Fitting a nanobody to a PemK/MazF family toxin

A protein surface that mixes exposed backbone with nonpolar side chains poses two chemical problems at once: a binder must supply well-aimed hydrogen bonds while covering the greasy groups beside them. The target here, a PemK/MazF family toxin from a type II toxin-antitoxin system, presented such a surface. All the structures and binding outcomes described below were computed, and none was measured.

Target sequence: MRRGEIWWADLPAPAGRRPVVVLSRNEAYVIRQLVTVAPVTTRIRRIPTEVSLGSDDGLPKACVVSLDTITTIPRQSLTQPIGPLSTEKLAEVERALRFALDQRGPGL

Starting nanobody sequence: QLQLQESGPGLVKPSETLSLTCTVSGGSISLSKYFWGWIRQPPGKGLEWIGHINGAGMMLYNPSLENRVTISVDTSKNQFSLKLSSVTAADTAVYYCARADFWNPSFSHRGQGTLVTVSS

Here is the predicted structure of the unmutated complex.
Amino acid sequence: MRRGEIWWADLPAPAGRRPVVVLSRNEAYVIRQLVTVAPVTTRIRRIPTEVSLGSDDGLPKACVVSLDTITTIPRQSLTQPIGPLSTEKLAEVERALRFALDQRGPGL
Amino acid sequence: QLQLQESGPGLVKPSETLSLTCTVSGGSISLSKYFWGWIRQPPGKGLEWIGHINGAGMMLYNPSLENRVTISVDTSKNQFSLKLSSVTAADTAVYYCARADFWNPSFSHRGQGTLVTVSS
Repeated sequence: MRRGEIWWADLPAPAGRRPVVVLSRNEAYVIRQLVTVAPVTTRIRRIPTEVSLGSDDGLPKACVVSLDTITTIPRQSLTQPIGPLSTEKLAEVERALRFALDQRGPGL
Repeated sequence: QLQLQESGPGLVKPSETLSLTCTVSGGSISLSKYFWGWIRQPPGKGLEWIGHINGAGMMLYNPSLENRVTISVDTSKNQFSLKLSSVTAADTAVYYCARADFWNPSFSHRGQGTLVTVSS
């Protein structure tokens, strides 16, 4: 797996099984057996830390990846690959991530 | 019913390119809800995912193979294909073409498989 790939993942309850976007660089997860991910959800809040995803991204429903709820999981929790984000969409994700890291705990 | 059938040479010499075609019948290739891909099973080993085309039409490959593998699709012929370059004896396997559903992405709907032997 690589940064910018979408995978099915087994996340701890209550999130459960859902698609995630891989955020870690390849070198990090090889060394530490861990990967940092952002969850994909259909619960769209239209806030700056969400990036819209849909059929153009290989996902059959309109959804978002949420950059304000990133987490680190064991690599084996990634169960099935879905596909890569485009370069343009990954750039959107990176911008939303920088926004989330500069604004911890935004007023929703 | 939807059926998938592998075709191609069963014997490939080392350093050459393995080339297989999957013909889909009983339905058409649809990229929006399905993954279309290739898996293989080396003798005495488990199934190994090679790669697939996703619902957005983009290819994703097993990192261990990605420098040698190309998957392509021809929707007008209702076919998709595998090319694996620079083969060695380690590439001897039963090769399957397969379809996976997005929501339960196992490649359980697959062809009968074709043995490809890499040998001098």

Residues are numbered sequentially along each chain, without an antibody numbering scheme. In the starting model, the nanobody's Phe35, Trp49, His52, Asn54, Met58 and Leu60 gathered along the target strand running from Pro81 to Pro84. Its CDR3 loop set Phe102, Trp103 and Pro105 around the target's Trp8, and its framework residue Glu66 formed a salt bridge with the target's Arg2. Each mutant was made from the best design so far, called the template, and compared with it.

Our model estimated that A56Y, in CDR2, greatly diminished binding. The binder's Ala56 had only grazed the target's Ser55, Asp56, Asp57 and Gly58. The mutant could not be placed reliably on the target, so the cause is an inference, but a tyrosine ring probably needed more room than this spot offered.

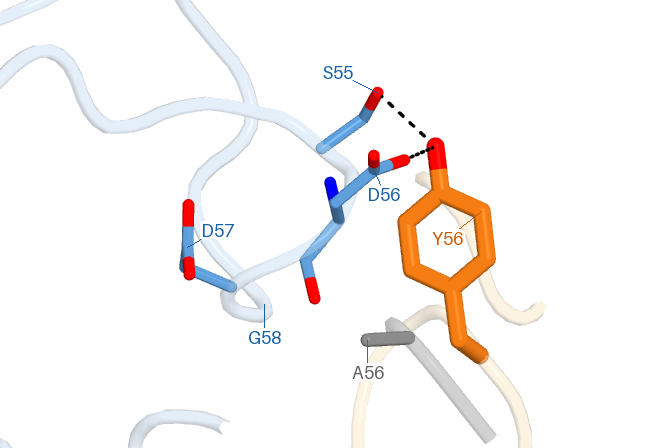
A56Y is shown beside target Ser55, Asp56, Asp57 and Gly58, with the old side chain gray, the new one orange and the target's residues blue. Only one of the repeated predictions is pictured each time, with dashes for its possible hydrogen bonds; the discussion ignores those that don't recur across predictions.

M58F, compared with the template, was predicted to reduce affinity for the target. Met58 of CDR2 had rested against the target's Pro84, and the phenylalanine mutant yielded no dependable bound structure. A flexible methionine may settle around a proline ring at an angle that a rigid aromatic group cannot adopt.

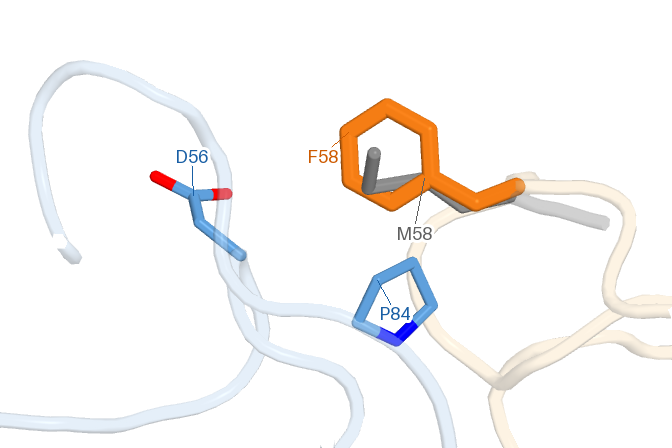
M58F is overlaid on the template's pose, near target Asp56 and Pro84.

The P105I mutant's predicted affinity was lower than the template's. Pro105 of CDR3 had touched the target's Trp8 and Gln80, with a backbone hydrogen bond to the latter. The new contacts were uncertain. Isoleucine is also nonpolar, but it lacks the ring that restrains proline's backbone, so the loop may have lost a useful shape.

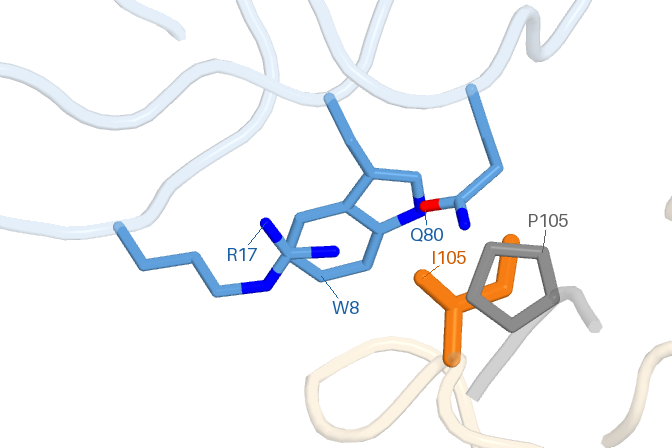
P105I is shown with target Trp8, Arg17 and Gln80.

Upon the F107E mutation, the complex was predicted to form far less readily. Phe107 of CDR3 had made no lasting contact with the target, and the mutant's placement was unresolved, so contacts did not explain the loss. The ring may have supported CDR3 from within the nanobody, a job poorly suited to a charged carboxylate.

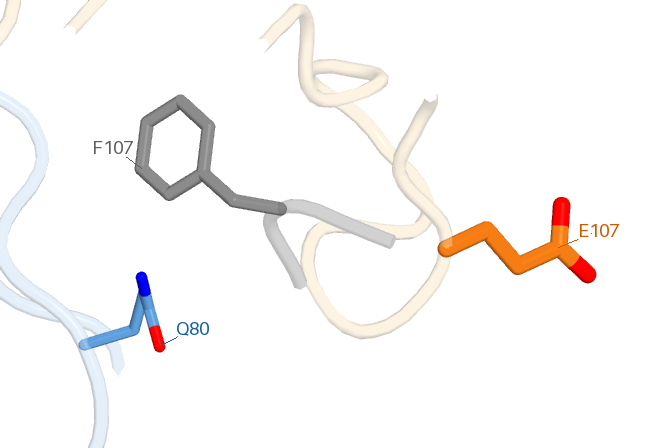
F107E is superimposed on the template's pose, with target Gln80 drawn.

Judged against the template, L60Y conferred diminished binding in the model. Leu60 of CDR2 had lain against the target's Glu5 and Pro81. No trustworthy arrangement emerged for the tyrosine mutant, whose broad, flat ring may have fitted poorly between those residues.

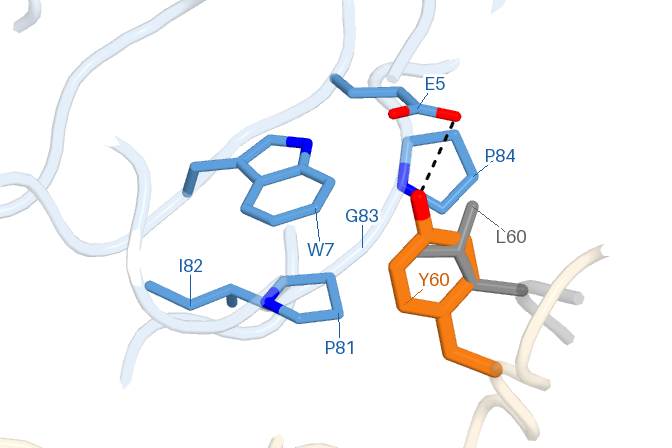
L60Y is shown among target Glu5, Trp7 and Pro81 through Pro84.

Once L60F was made, the predicted interaction with the target was undermined. The model could not establish what replaced leucine's contacts with target Glu5 and Pro81. Because phenylalanine lacks tyrosine's hydroxyl and still lost ground, the shared aromatic ring was the likelier difficulty in both mutants.

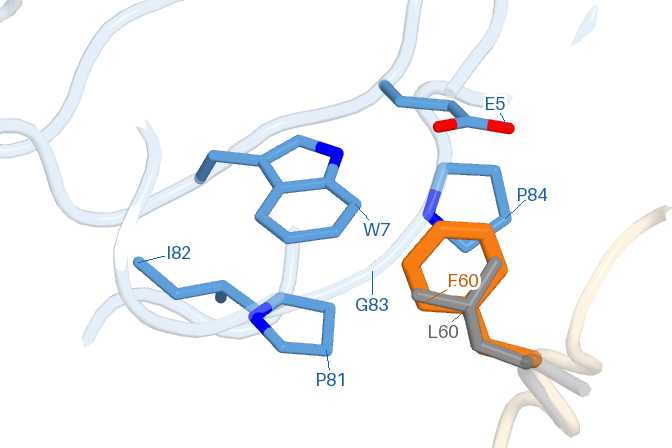
L60F is shown among target Glu5, Trp7 and Pro81 through Pro84.

Our model estimated that W103Q left binding about the same. Trp103 of CDR3 had leaned on the target's Trp8, Pro60 and Lys61 while its backbone formed a hydrogen bond to target Arg17. Glutamine gave up the packing but kept that bond, suggesting that the large indole contributed less than its contacts implied. With no gain, the mutation was not carried forward.

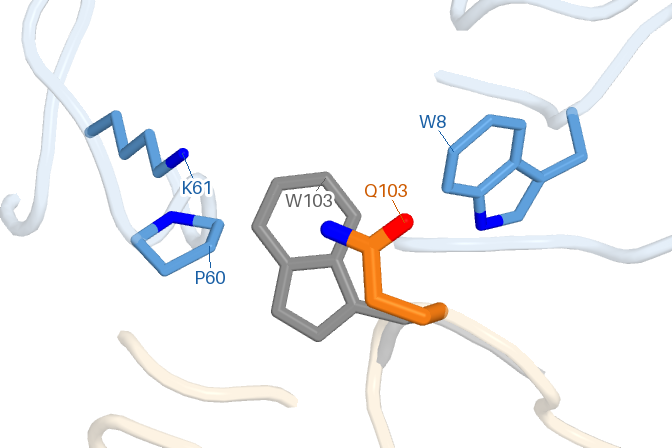
W103Q is shown beside target Trp8, Pro60 and Lys61.

F35M, compared with the template, was predicted to reduce affinity. Phe35 of CDR1 had pressed against the target's Ile82, whereas the mutant had no well-defined binding mode. Since methionine is also hydrophobic, this position seemed to depend on the ring's shape or rigidity as well as its nonpolar character.

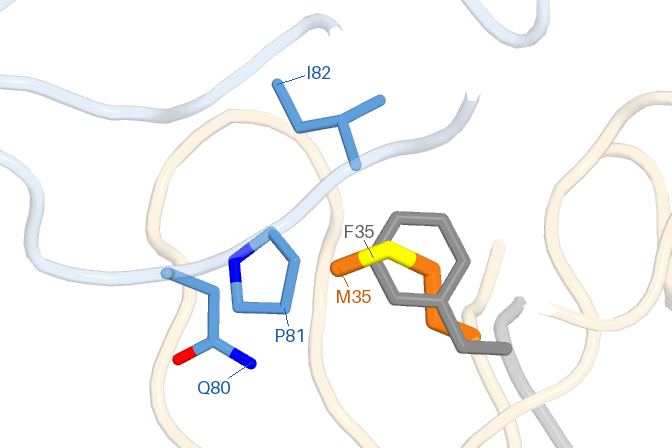
F35M is shown with target Gln80, Pro81 and Ile82.

The N54T mutant's affinity, as computed, appeared lower than the template's. Asn54 of CDR2 had formed a hydrogen bond with the backbone of target Ile82. Where threonine would sit remained unclear, but its shorter, branched side chain might not reach the same partner. Hydrogen bonds depend on distance and direction, so polar residues are often not interchangeable.

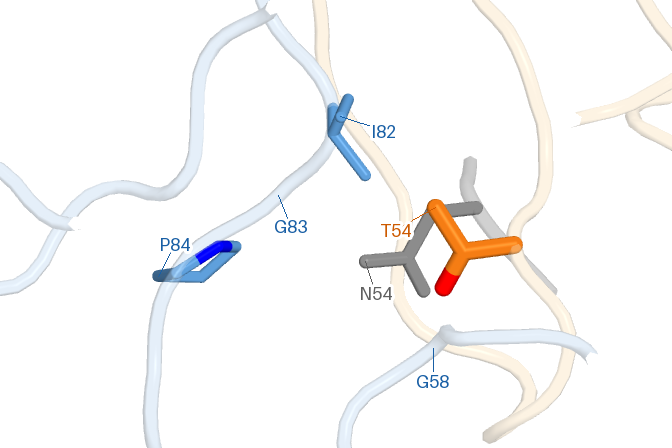
N54T is shown near target Gly58, Ile82, Gly83 and Pro84.

With N54F, the modelled complex formed far less readily. No convincing bound arrangement was found, but a phenylalanine side chain cannot reproduce asparagine's hydrogen bond to target Ile82. It probably also crowded the strand while leaving a backbone polar group without a partner.

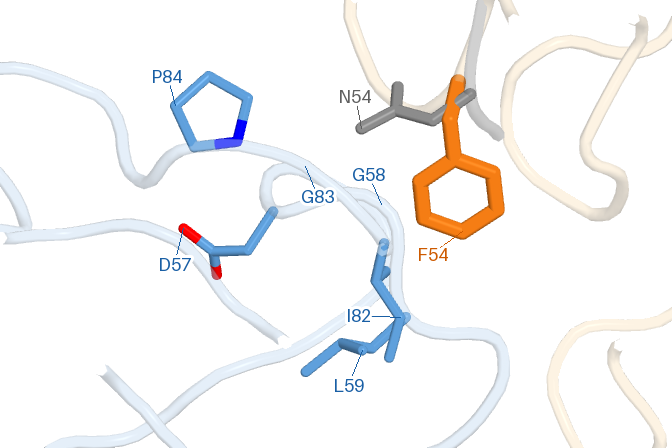
N54F is shown with target Asp57 through Leu59 and Ile82 through Pro84.

Judged against the template, N54Y conferred greatly diminished predicted binding. This mutant also lacked a reliable position on the target, with no sign that its hydroxyl could take over the bond to target Ile82. Both aromatic replacements fared worse than threonine, consistent with a penalty for bulk on top of losing the amide.

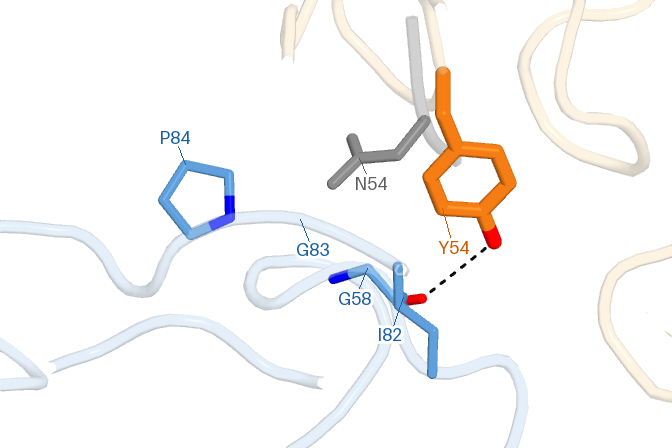
N54Y is shown near target Gly58, Ile82, Gly83 and Pro84.

Once F102Y was made, the computed interaction was severely undermined. Phe102 of CDR3 had nestled among the target's Trp8, Leu59, Pro60 and Ile82, with a backbone hydrogen bond to Trp8. The mutant's geometry was uncertain, but a hydroxyl entering this nonpolar hollow would plausibly need extra room and shed water without compensation. The starting design remained the template.

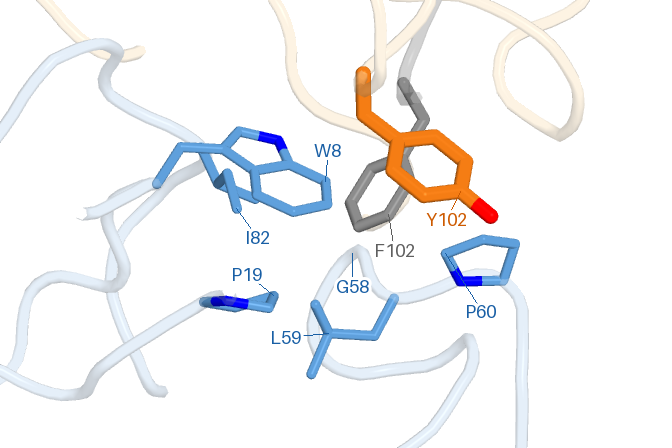
F102Y is laid onto the template's pose among target Trp8, Pro19, Gly58, Leu59, Pro60 and Ile82.

Our model estimated that L60M boosted binding. The binder's Met60 kept leucine's contacts with target Glu5 and Pro81 and also reached target Trp7 and Gly83. Its longer, unbranched chain apparently threaded into a space that leucine had left unfilled and that neither aromatic ring had suited. This mutant became the template.

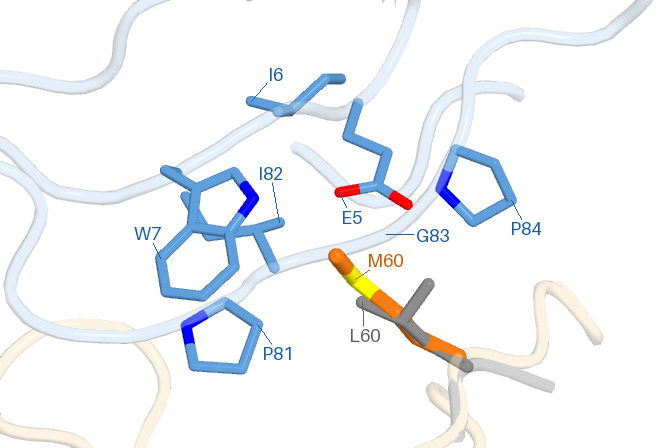
L60M is shown with target Glu5 through Trp7 and Pro81 through Pro84.

A100R, compared with the new template, was predicted to reduce affinity. Ala100 of CDR3 had no persistent target contact, whereas arginine formed a hydrogen bond to the backbone of target Pro81. Elsewhere, binder Lys33 met target Pro60, binder His52 packed against target Ile82, and binder Asn54 gained a hydrogen bond to the backbone of target Gly58. However, the binder's His52, Phe102 and Pro105 lost their packing against the target's Pro81, Trp8 and Gln80, respectively. Accommodating arginine seemed to cost more than the new contacts repaid, and alanine was retained.

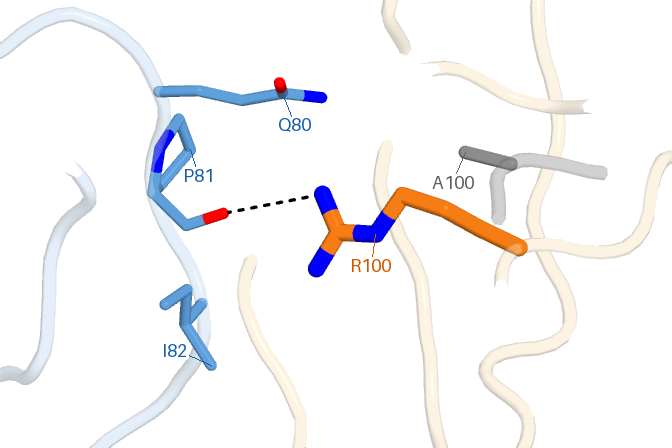
A100R is shown beside target Gln80, Pro81 and Ile82.

The A56G mutant's predicted affinity was higher than the template's. In that template, the binder's Ala56 had rested against target Asp56, while glycine only skimmed target Ser55, Asp56 and Gly58. Lighter contact did not itself explain the gain. Removing the methyl group may have eased crowding or let CDR2 turn more comfortably, and either reading fitted the earlier loss with tyrosine. The template now carried A56G/L60M.

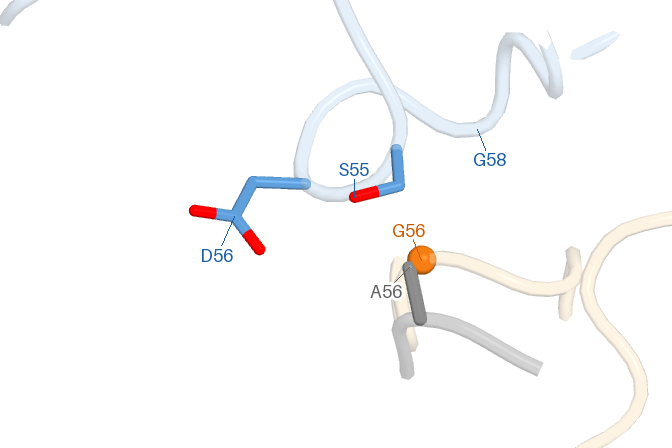
A56G is shown next to target Ser55, Asp56 and Gly58.

Upon the K33G mutation, the complex was predicted to form more readily. Lys33 of CDR1 had no stable contact with the target, and glycine merely brushed target Pro60, so the contacts offered little explanation. Shedding a long, charged side chain or freeing the backbone may have helped the loop settle. K33G joined the template.

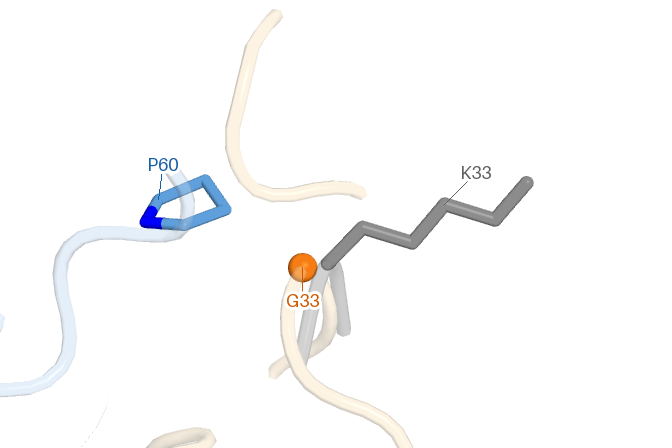
K33G is shown with target Pro60.

Judged against this updated template, F102Y conferred greatly diminished binding in the model. The binder's Tyr102 kept the backbone hydrogen bond to target Trp8 and still lay against target Trp8, Leu59 and Pro60, but it lost phenylalanine's contact with target Ile82. The hydroxyl probably kept the ring from seating fully. A large loss in two different templates suggested a local mismatch, and phenylalanine stayed.

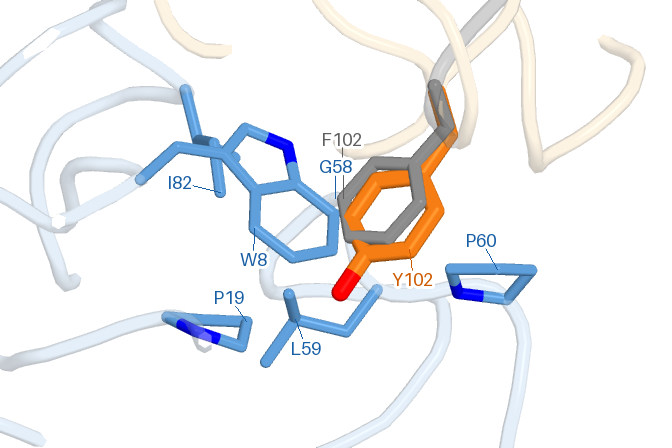
F102Y is shown among target Trp8, Pro19, Gly58, Leu59, Pro60 and Ile82.

The best design overall was K33G/A56G/L60M, which had a confidently modelled interface and was predicted to bind far better than the starting nanobody.

Final sequence: QLQLQESGPGLVKPSETLSLTCTVSGGSISLSGYFWGWIRQPPGKGLEWIGHINGGGMMMYNPSLENRVTISVDTSKNQFSLKLSSVTAADTAVYYCARADFWNPSFSHRGQGTLVTVSS

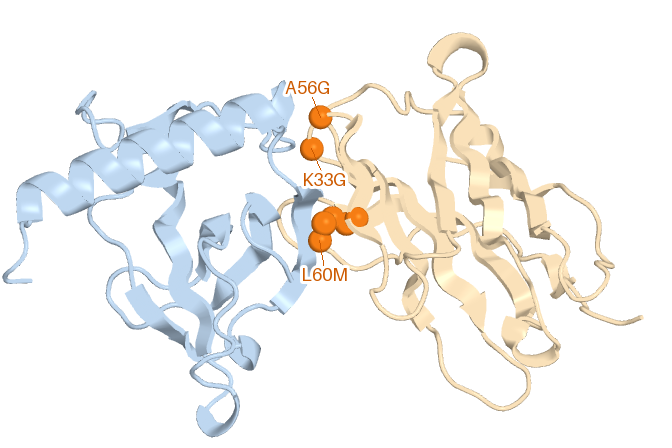
The whole final complex is shown with the target pale blue, the binder pale orange and the K33G/A56G/L60M sites as orange spheres.

Taken together, the predictions favored a binder that covered the target's strand from Gln80 to Pro84 and filled the nonpolar hollow beside its Trp8. Along the strand, this meant hydrogen bonds from binder His52 and Asn54 to the backbone of target Ile82, an aromatic ring at binder position 35, and flexible methionines at positions 58 and 60. In CDR3, it meant phenylalanine at 102, proline at 105 and phenylalanine at 107, despite the last one's lack of steady target contact. Position 103 tolerated glutamine, with its backbone bond intact. The binder's Trp49, His52 and Glu66 kept their contacts in the final design, but were never varied, so their importance remained untested.

At the margins of the interface, the predictions favored small binder residues: glycine at 33 and 56, and alanine over arginine at 100. They argued against aromatic rings at 54, 56, 58 and 60, against a negative charge at 107, and against adding even a hydroxyl to the ring at 102.